Mutating a minibinder against thioredoxin H-type 5

The target is thioredoxin H-type 5 from Andropogoneae: MSLTTQVFGPPGYRRWWIYYIVNDTDQLSKALNRHDHLVVFMFSAEWNEPCKAMKKPFRDMARARKMQAVFCLVDIDKLKDAVAQQFQVEALPTFVLYKNGIQKERVVGAKVDDLRAAIDRNI

The starting binder, 91 residues long, is: SEEEEDEENREPTLQDLEDFLALAILFSKDLSELRSFLDKNVEALEEFVDAFYKRANGKGAKPSKALKKKYVAELIDIAEKKKIAYKKSQQ

Predicted structure:
Amino acid sequence: MSLTTQVFGPPGYRRWWIYYIVNDTDQLSKALNRHDHLVVFMFSAEWNEPCKAMKKPFRDMARARKMQAVFCLVDIDKLKDAVAQQFQVEALPTFVLYKNGIQKERVVGAKVDDLRAAIDRNI
Amino acid sequence: SEEEEDEENREPTLQDLEDFLALAILFSKDLSELRSFLDKNVEALEEFVDAFYKRANGKGAKPSKALKKKYVAELIDIAEKKKIAYKKSQQ
Repeated sequence: MSLTTQVFGPPGYRRWWIYYIVNDTDQLSKALNRHDHLVVFMFSAEWNEPCKAMKKPFRDMARARKMQAVFCLVDIDKLKDAVAQQFQVEALPTFVLYKNGIQKERVVGAKVDDLRAAIDRNI
Repeated sequence: SEEEEDEENREPTLQDLEDFLALAILFSKDLSELRSFLDKNVEALEEFVDAFYKRANGKGAKPSKALKKKYVAELIDIAEKKKIAYKKSQQ
């Protein structure tokens, strides 16, 4: 009997309380179908240092915008290669903003001010 | 870094619970989706219960399986009431 390993996000990303952790394609699909709110995806990997540096800013933005936007952390290593191809994620971290089923903006890299501005434009 | 891991590995607080419930409410379109979300994320609710029980009863204390189930059910009820209130505030 395994102890539950239902991890809301990759190891080291234990701030799931304020953002949704995407661990499989069903969870990803549910996040994509949130048409009535801005959805902010952070594509990341536990081993990637720029992703680690973005953990606190991402959490702080999620807390500042709770009840206004859905923040989702996506561990690229836990999803199939087809998902990475679908979102054209070629560098980490990559942030993709969705609203009304449409990709609105993309921010590549650990660019805190750029991400905050993109969120403000689309919220 | 190790300091970031300590922060992310810390026991959850009441604020963390409030943040989690807000996420669940915002992510869910209705009560049915909210219940499904919470059922699929029951581990988070159990972590909150474990942490709160430990704070009330001392380091190393753990609730019985039955008591944990009861407290988890109470957290779900609270979340549903908050969802109803949130929807009313949108009208």

The site combines aromatic and aliphatic target residues (F8, W16, W17, Y20, M67, V70) with basic ones (K30, R34, R63, K66). At the start, the binder's second helix lays F20, L23, L26 and F27 across the nonpolar surface, while its D19 pairs with target R63 and K66. The third helix reaches target F8, W16 and W17.

Nothing here is measured; all structures and outcomes are computed predictions. Mutations are always in the binder, and each trial is compared with the incumbent, the best design so far.

Trial 1 makes P12I, D16L and F20L, and predicted affinity drops. In helix 2, D16 and F20 both lean on target W17, with F20 also hydrogen bonding to it backbone to backbone; loop residue P12 has no lasting contact. The variant cannot be placed reliably, so disturbed packing around that tryptophan is only a guess.

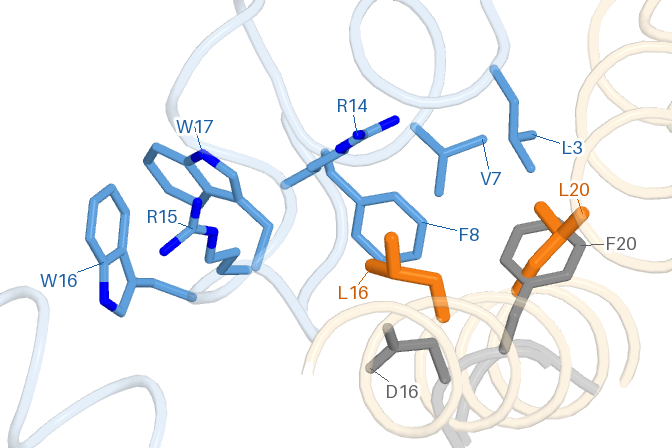
D16L and F20L near target F8, W16 and W17, with old side chains gray, new ones orange and target residues blue. In every panel, a dashed line is a polar contact in that particular model; the text counts only contacts that most of the models share.

Given E7W and L26Y in trial 2, the binder is predicted to bind worse. Loop residue E7 only grazes target R59, but L26 nestles among target H37, M67, A69 and V70. No dependable complex emerges, and tyrosine may be too bulky for that spot.

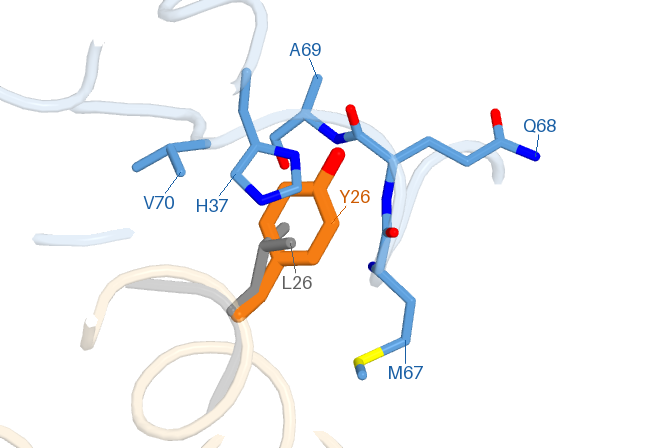
L26Y overlaid on the earlier pose, beside target H37, M67, A69 and V70.

In trial 3, the Q15E and L26V variant is a stronger predicted binder. V26 keeps the backbone hydrogen bond to target R34 and still meets target H37 and M67, though no longer A69 or V70. Position 15, also in helix 2, goes from brushing target K66 to brushing target R63. A smaller hydrophobe or an acid near basic residues could each help, and both mutations enter the incumbent.

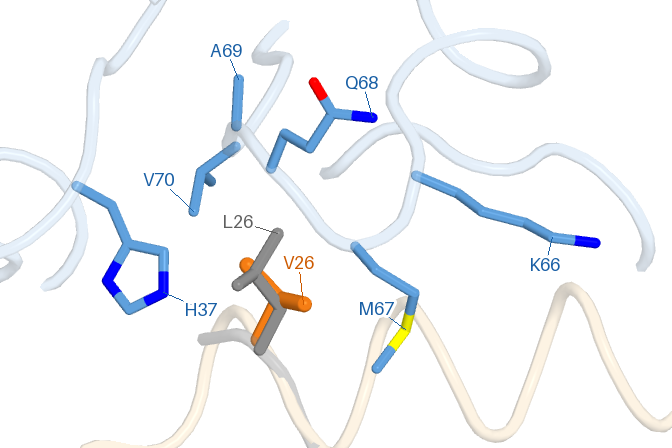
L26V among target H37, M67, A69 and V70.

Next to the new incumbent, trial 4's L23Y and I25L variant is expected to bind worse. L23 rests against target Y19, and I25 skims target M67. The variant's placement is uncertain, so the contacts cannot say which mutation hurts.

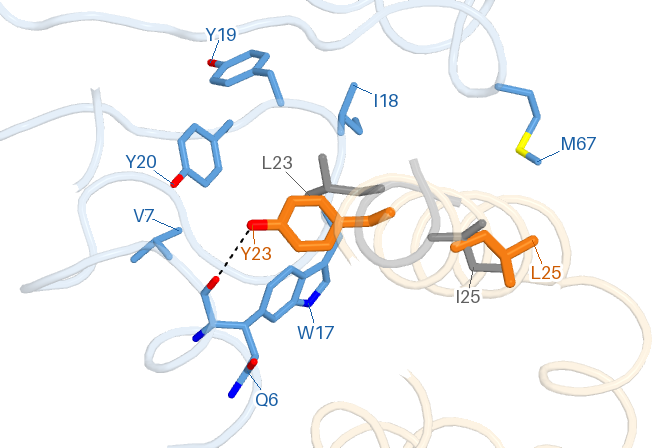
L23Y and I25L with target Y19, Y20 and M67.

Introducing E4Y, L23F and K29Q in trial 5 produces about no net change in modelled binding. F23 extends beyond target Y19 to W17 and Y20, and loop residue Q29 settles against target R34. However, F27 loses target A31, and position 4 in helix 1 loses its faint touch on target K55. Gains and losses may cancel, and the incumbent stays.

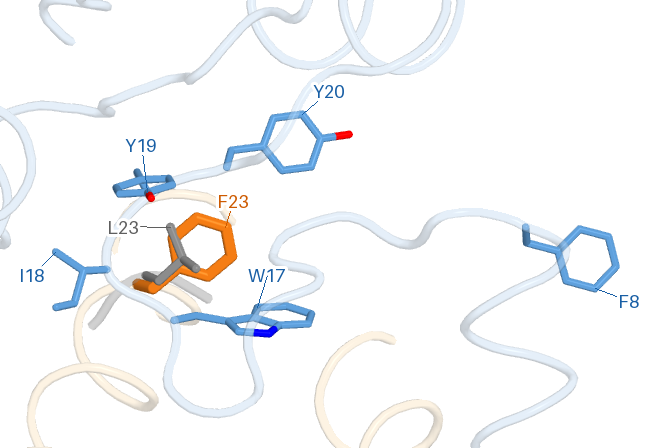
L23F beside target W17, Y19 and Y20.

Predicted affinity after D19Y and N41F, trial 6, is sharply reduced. D19 lies against target I18 and forms salt bridges with target R63 and K66, whereas N41 in helix 3 only brushes target T4, V7 and F8. No clear binding mode remains, plausibly because neutral tyrosine cannot replace that charge pairing.

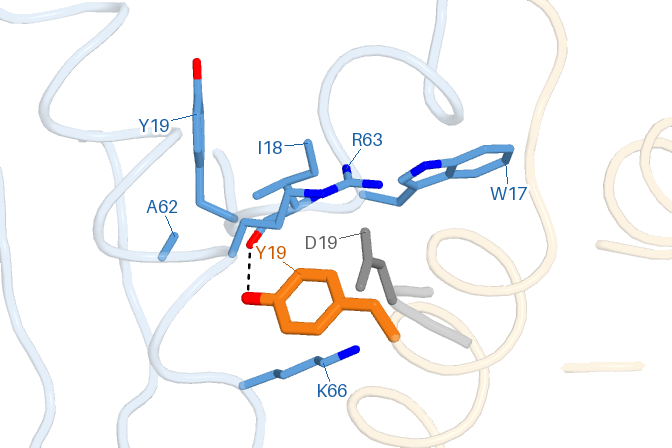
D19Y near target I18, R63 and K66.

With P12W, V26Y and E33H in trial 7, the binder is expected to bind far worse. In the incumbent, P12 sits against target W16, V26 against target H37 and M67, and E33 in helix 3 just reaches target K30. The variant has no trustworthy placement, and crowding by tyrosine at 26 is again a suspect.

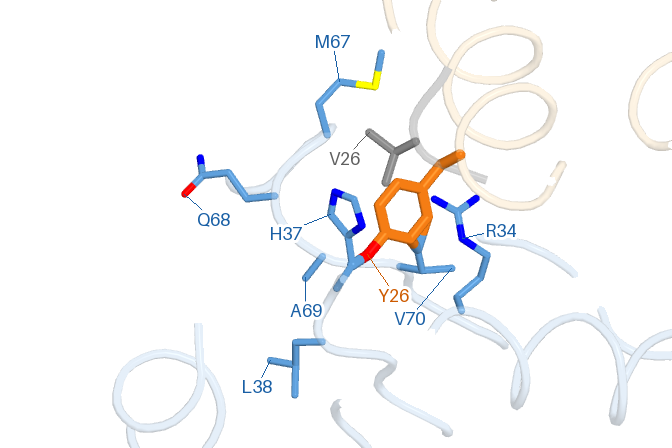
V26Y with target R34, H37 and M67.

Trial 8's E4G, D16I and N41V make a much weaker predicted binder, with no settled orientation. E4 and N41 hardly meet the target, while the incumbent's D16 lies against target W16. Replacing that aspartate with a branched hydrophobe may be the cost, though glycine could also loosen helix 1.

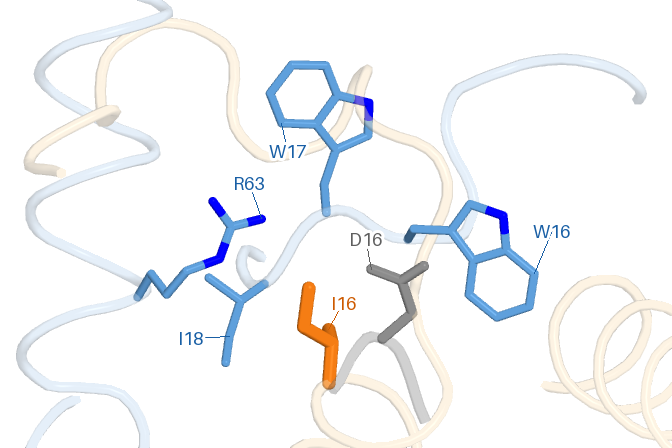
D16I overlaid on the earlier pose, near target W16, W17 and R63.

Compared with the incumbent, the L23N and F27V variant of trial 9 is modelled to bind far worse. F27 spans target Y20, K30, A31 and V70, and L23 covers target Y19. The new contacts are uncertain, but shrinking one side chain and making the other polar probably strips away central nonpolar packing.

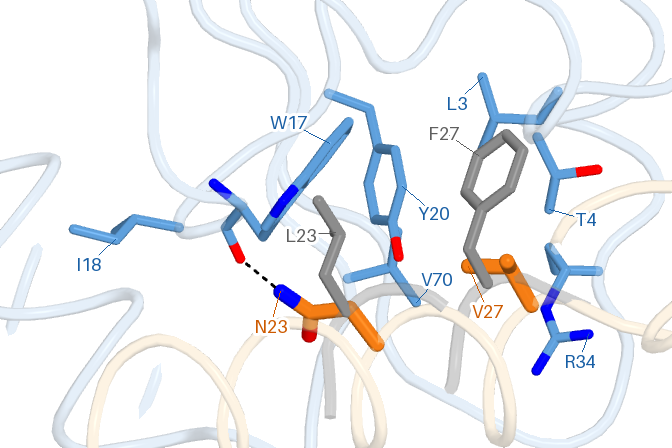
F27V and L23N with target Y20, R34 and V70.

In trial 10, P12W and V26Y produce a large loss in predicted binding, again without a reliable complex. This is trial 7 minus E33H, so the histidine is not needed for the loss. Large aromatics facing target W16 and target H37 and M67 are enough as a pair, though their separate shares are unknown.

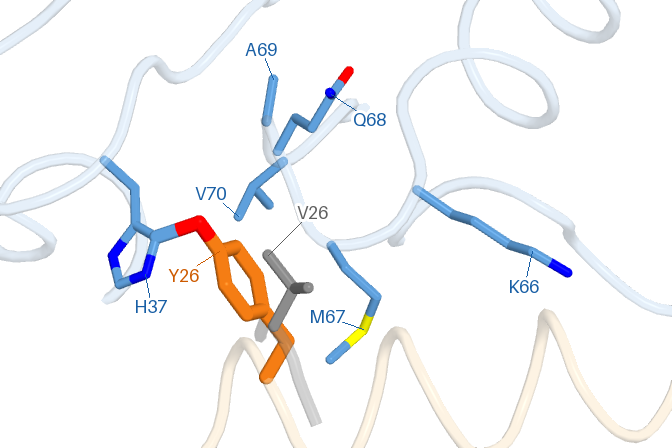
V26Y beside target H37, M67 and V70.

After L23P and Q90R in trial 11, computed affinity falls. Q90 in helix 4 only skims target H37, while L23 meets target Y19 from within helix 2. Proline lacks the amide hydrogen a helix needs, which might explain why the variant finds no definite position.

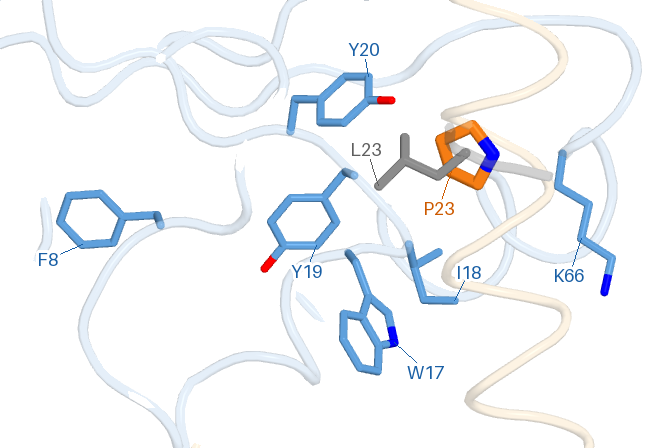
L23P near target W17, Y19 and Y20.

If the binder gets V26D, K40Y and E43D, as in trial 12, it is predicted to bind far worse. In helix 3, K40 sits near the like charge of target K30, and E43 hydrogen bonds to target T4. The new geometry is unresolved, but any relief of repulsion may be outweighed by shortening E43 or putting a charge against target M67.

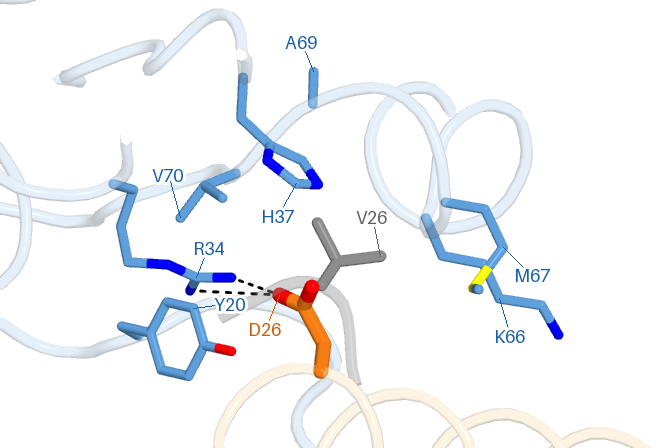
V26D among target R34, H37, M67 and V70.

The E8D and V26E variant of trial 13 is a far weaker predicted binder and cannot be positioned with confidence. Loop residue E8 makes only glancing contact with target G12, R14 and R15. Suspicion therefore falls on position 26, where an acid again replaces valine's nonpolar contact with target H37 and M67.

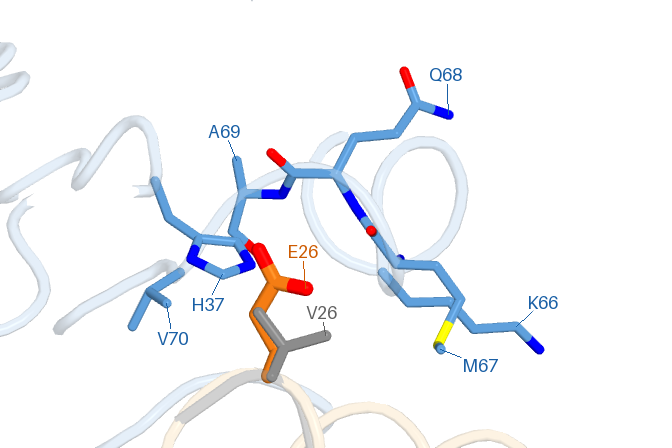
V26E overlaid on the earlier pose, beside target H37, K66 and M67.

Against the incumbent, trial 14's E3Q and F37R variant is expected to bind worse. E3 in helix 1 has no regular partner, but F37 in helix 3 rests on target V7 and F8. Arginine presumably suits that greasy patch poorly, although no firm model shows where it goes.

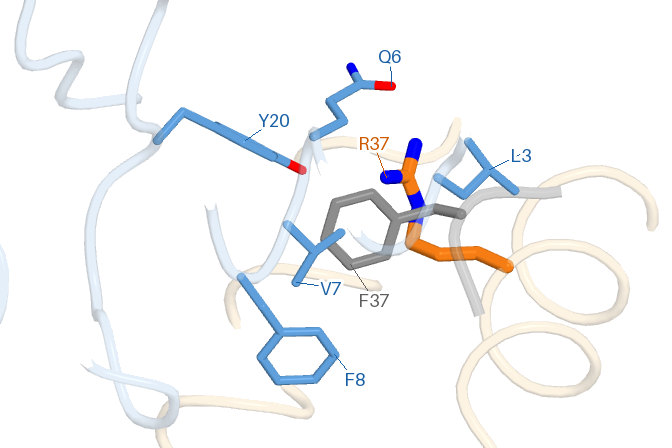
F37R with target V7, F8 and Y20.

Introduced in trial 15, E18D and K81E produce a large gain in predicted binding. Neither position had a stable target contact; now D18 in helix 2 just reaches target K66, and E81 in helix 4 still has none. Elsewhere, E7 gains target W16, and L23 and F37 gain target Y20. The direct contacts do not explain so large an effect, though extra negative charge may suit this basic site. Both mutations are carried forward.

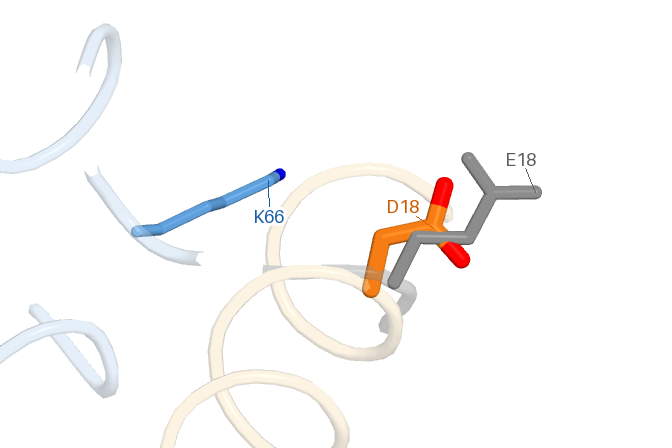
E18D beside target K66.

Modelled affinity after L23F and V26S in trial 16 is greatly reduced, leaving no convincing complex. In the incumbent, L23 touches target Y19 and Y20, and V26 touches target H37, M67 and A69. Since L23F was tolerated in trial 5, albeit in different company, the small polar serine is the likelier cause.

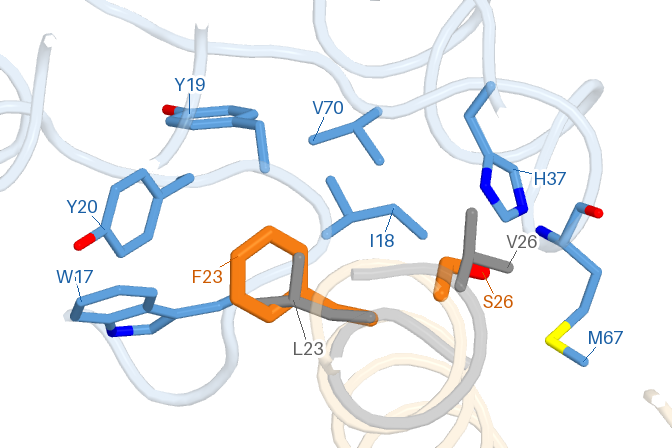
L23F and V26S with target Y19, Y20, H37 and M67.

Given L23K and F27I in trial 17, the binder is expected to bind much worse. K23 hydrogen bonds to the backbone of target R15 and W17 and lies along target I18 and Y20. I27 keeps target R34 but gives up target Y20, K30, A31 and V70. The binder shifts, with P12 and D16 sliding from target W17 to W16. The new hydrogen bonds apparently cannot repay the lost aromatic packing.

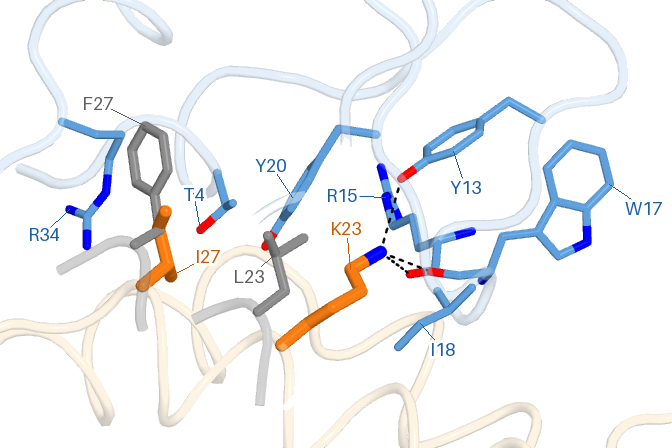
L23K and F27I near target R15, W17, Y20 and R34.

In trial 18, E33L, S36E and K59P yield a stronger predicted binder. In helix 3, position 33 trades its salt bridge to target R34 for packing and a backbone hydrogen bond, while previously idle position 36 takes over the bridge. Loop residue 59 stays unengaged. K29 gains a backbone hydrogen bond to target R34 as F27 loses its own, D18 pairs with target K66, and R10 meets target W16. Enclosing target R34 more fully may explain the gain, but no mutation is isolated, and all three are kept.

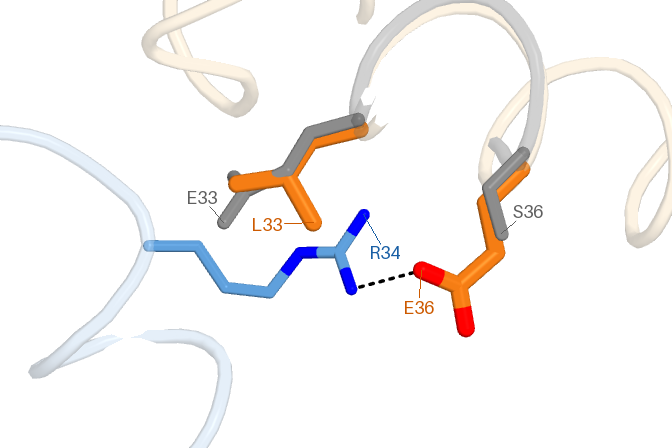
E33L and S36E around target R34.

The best design overall carries Q15E, E18D, L26V, E33L, S36E, K59P and K81E. Its interface is confidently modelled, and it is predicted to bind far better than the start: SEEEEDEENREPTLEDLDDFLALAIVFSKDLSLLREFLDKNVEALEEFVDAFYKRANGPGAKPSKALKKKYVAELIDIAEEKKIAYKKSQQ

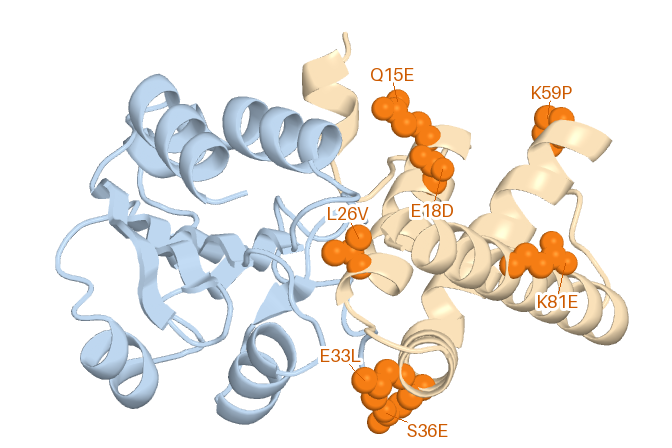
The final complex, with the target pale blue, the binder pale orange and side chains that differ from the start as orange spheres.

The predictions favor a binder whose second helix offers a nonpolar face: F20 on target W17, leucine at 23 on target Y20, a compact hydrophobe at 26 against target H37 and M67, and phenylalanine at 27 reaching target Y20 and V70. From the other helices, F37 and F48 add aromatic packing, and Y86 meets target H37 and M67. Around that face, they favor acids at 15, 16, 18 and 19 for target R63 and K66, and leucine at 33 with glutamate at 36 for target R34.

They disfavor variants with tyrosine, serine or an acid at 26, smaller aliphatics at 27, polar residues or proline at 23, arginine at 37, or uncharged replacements for D16 and D19. Because the mutations all come in groups, each of these single-position preferences is an inference.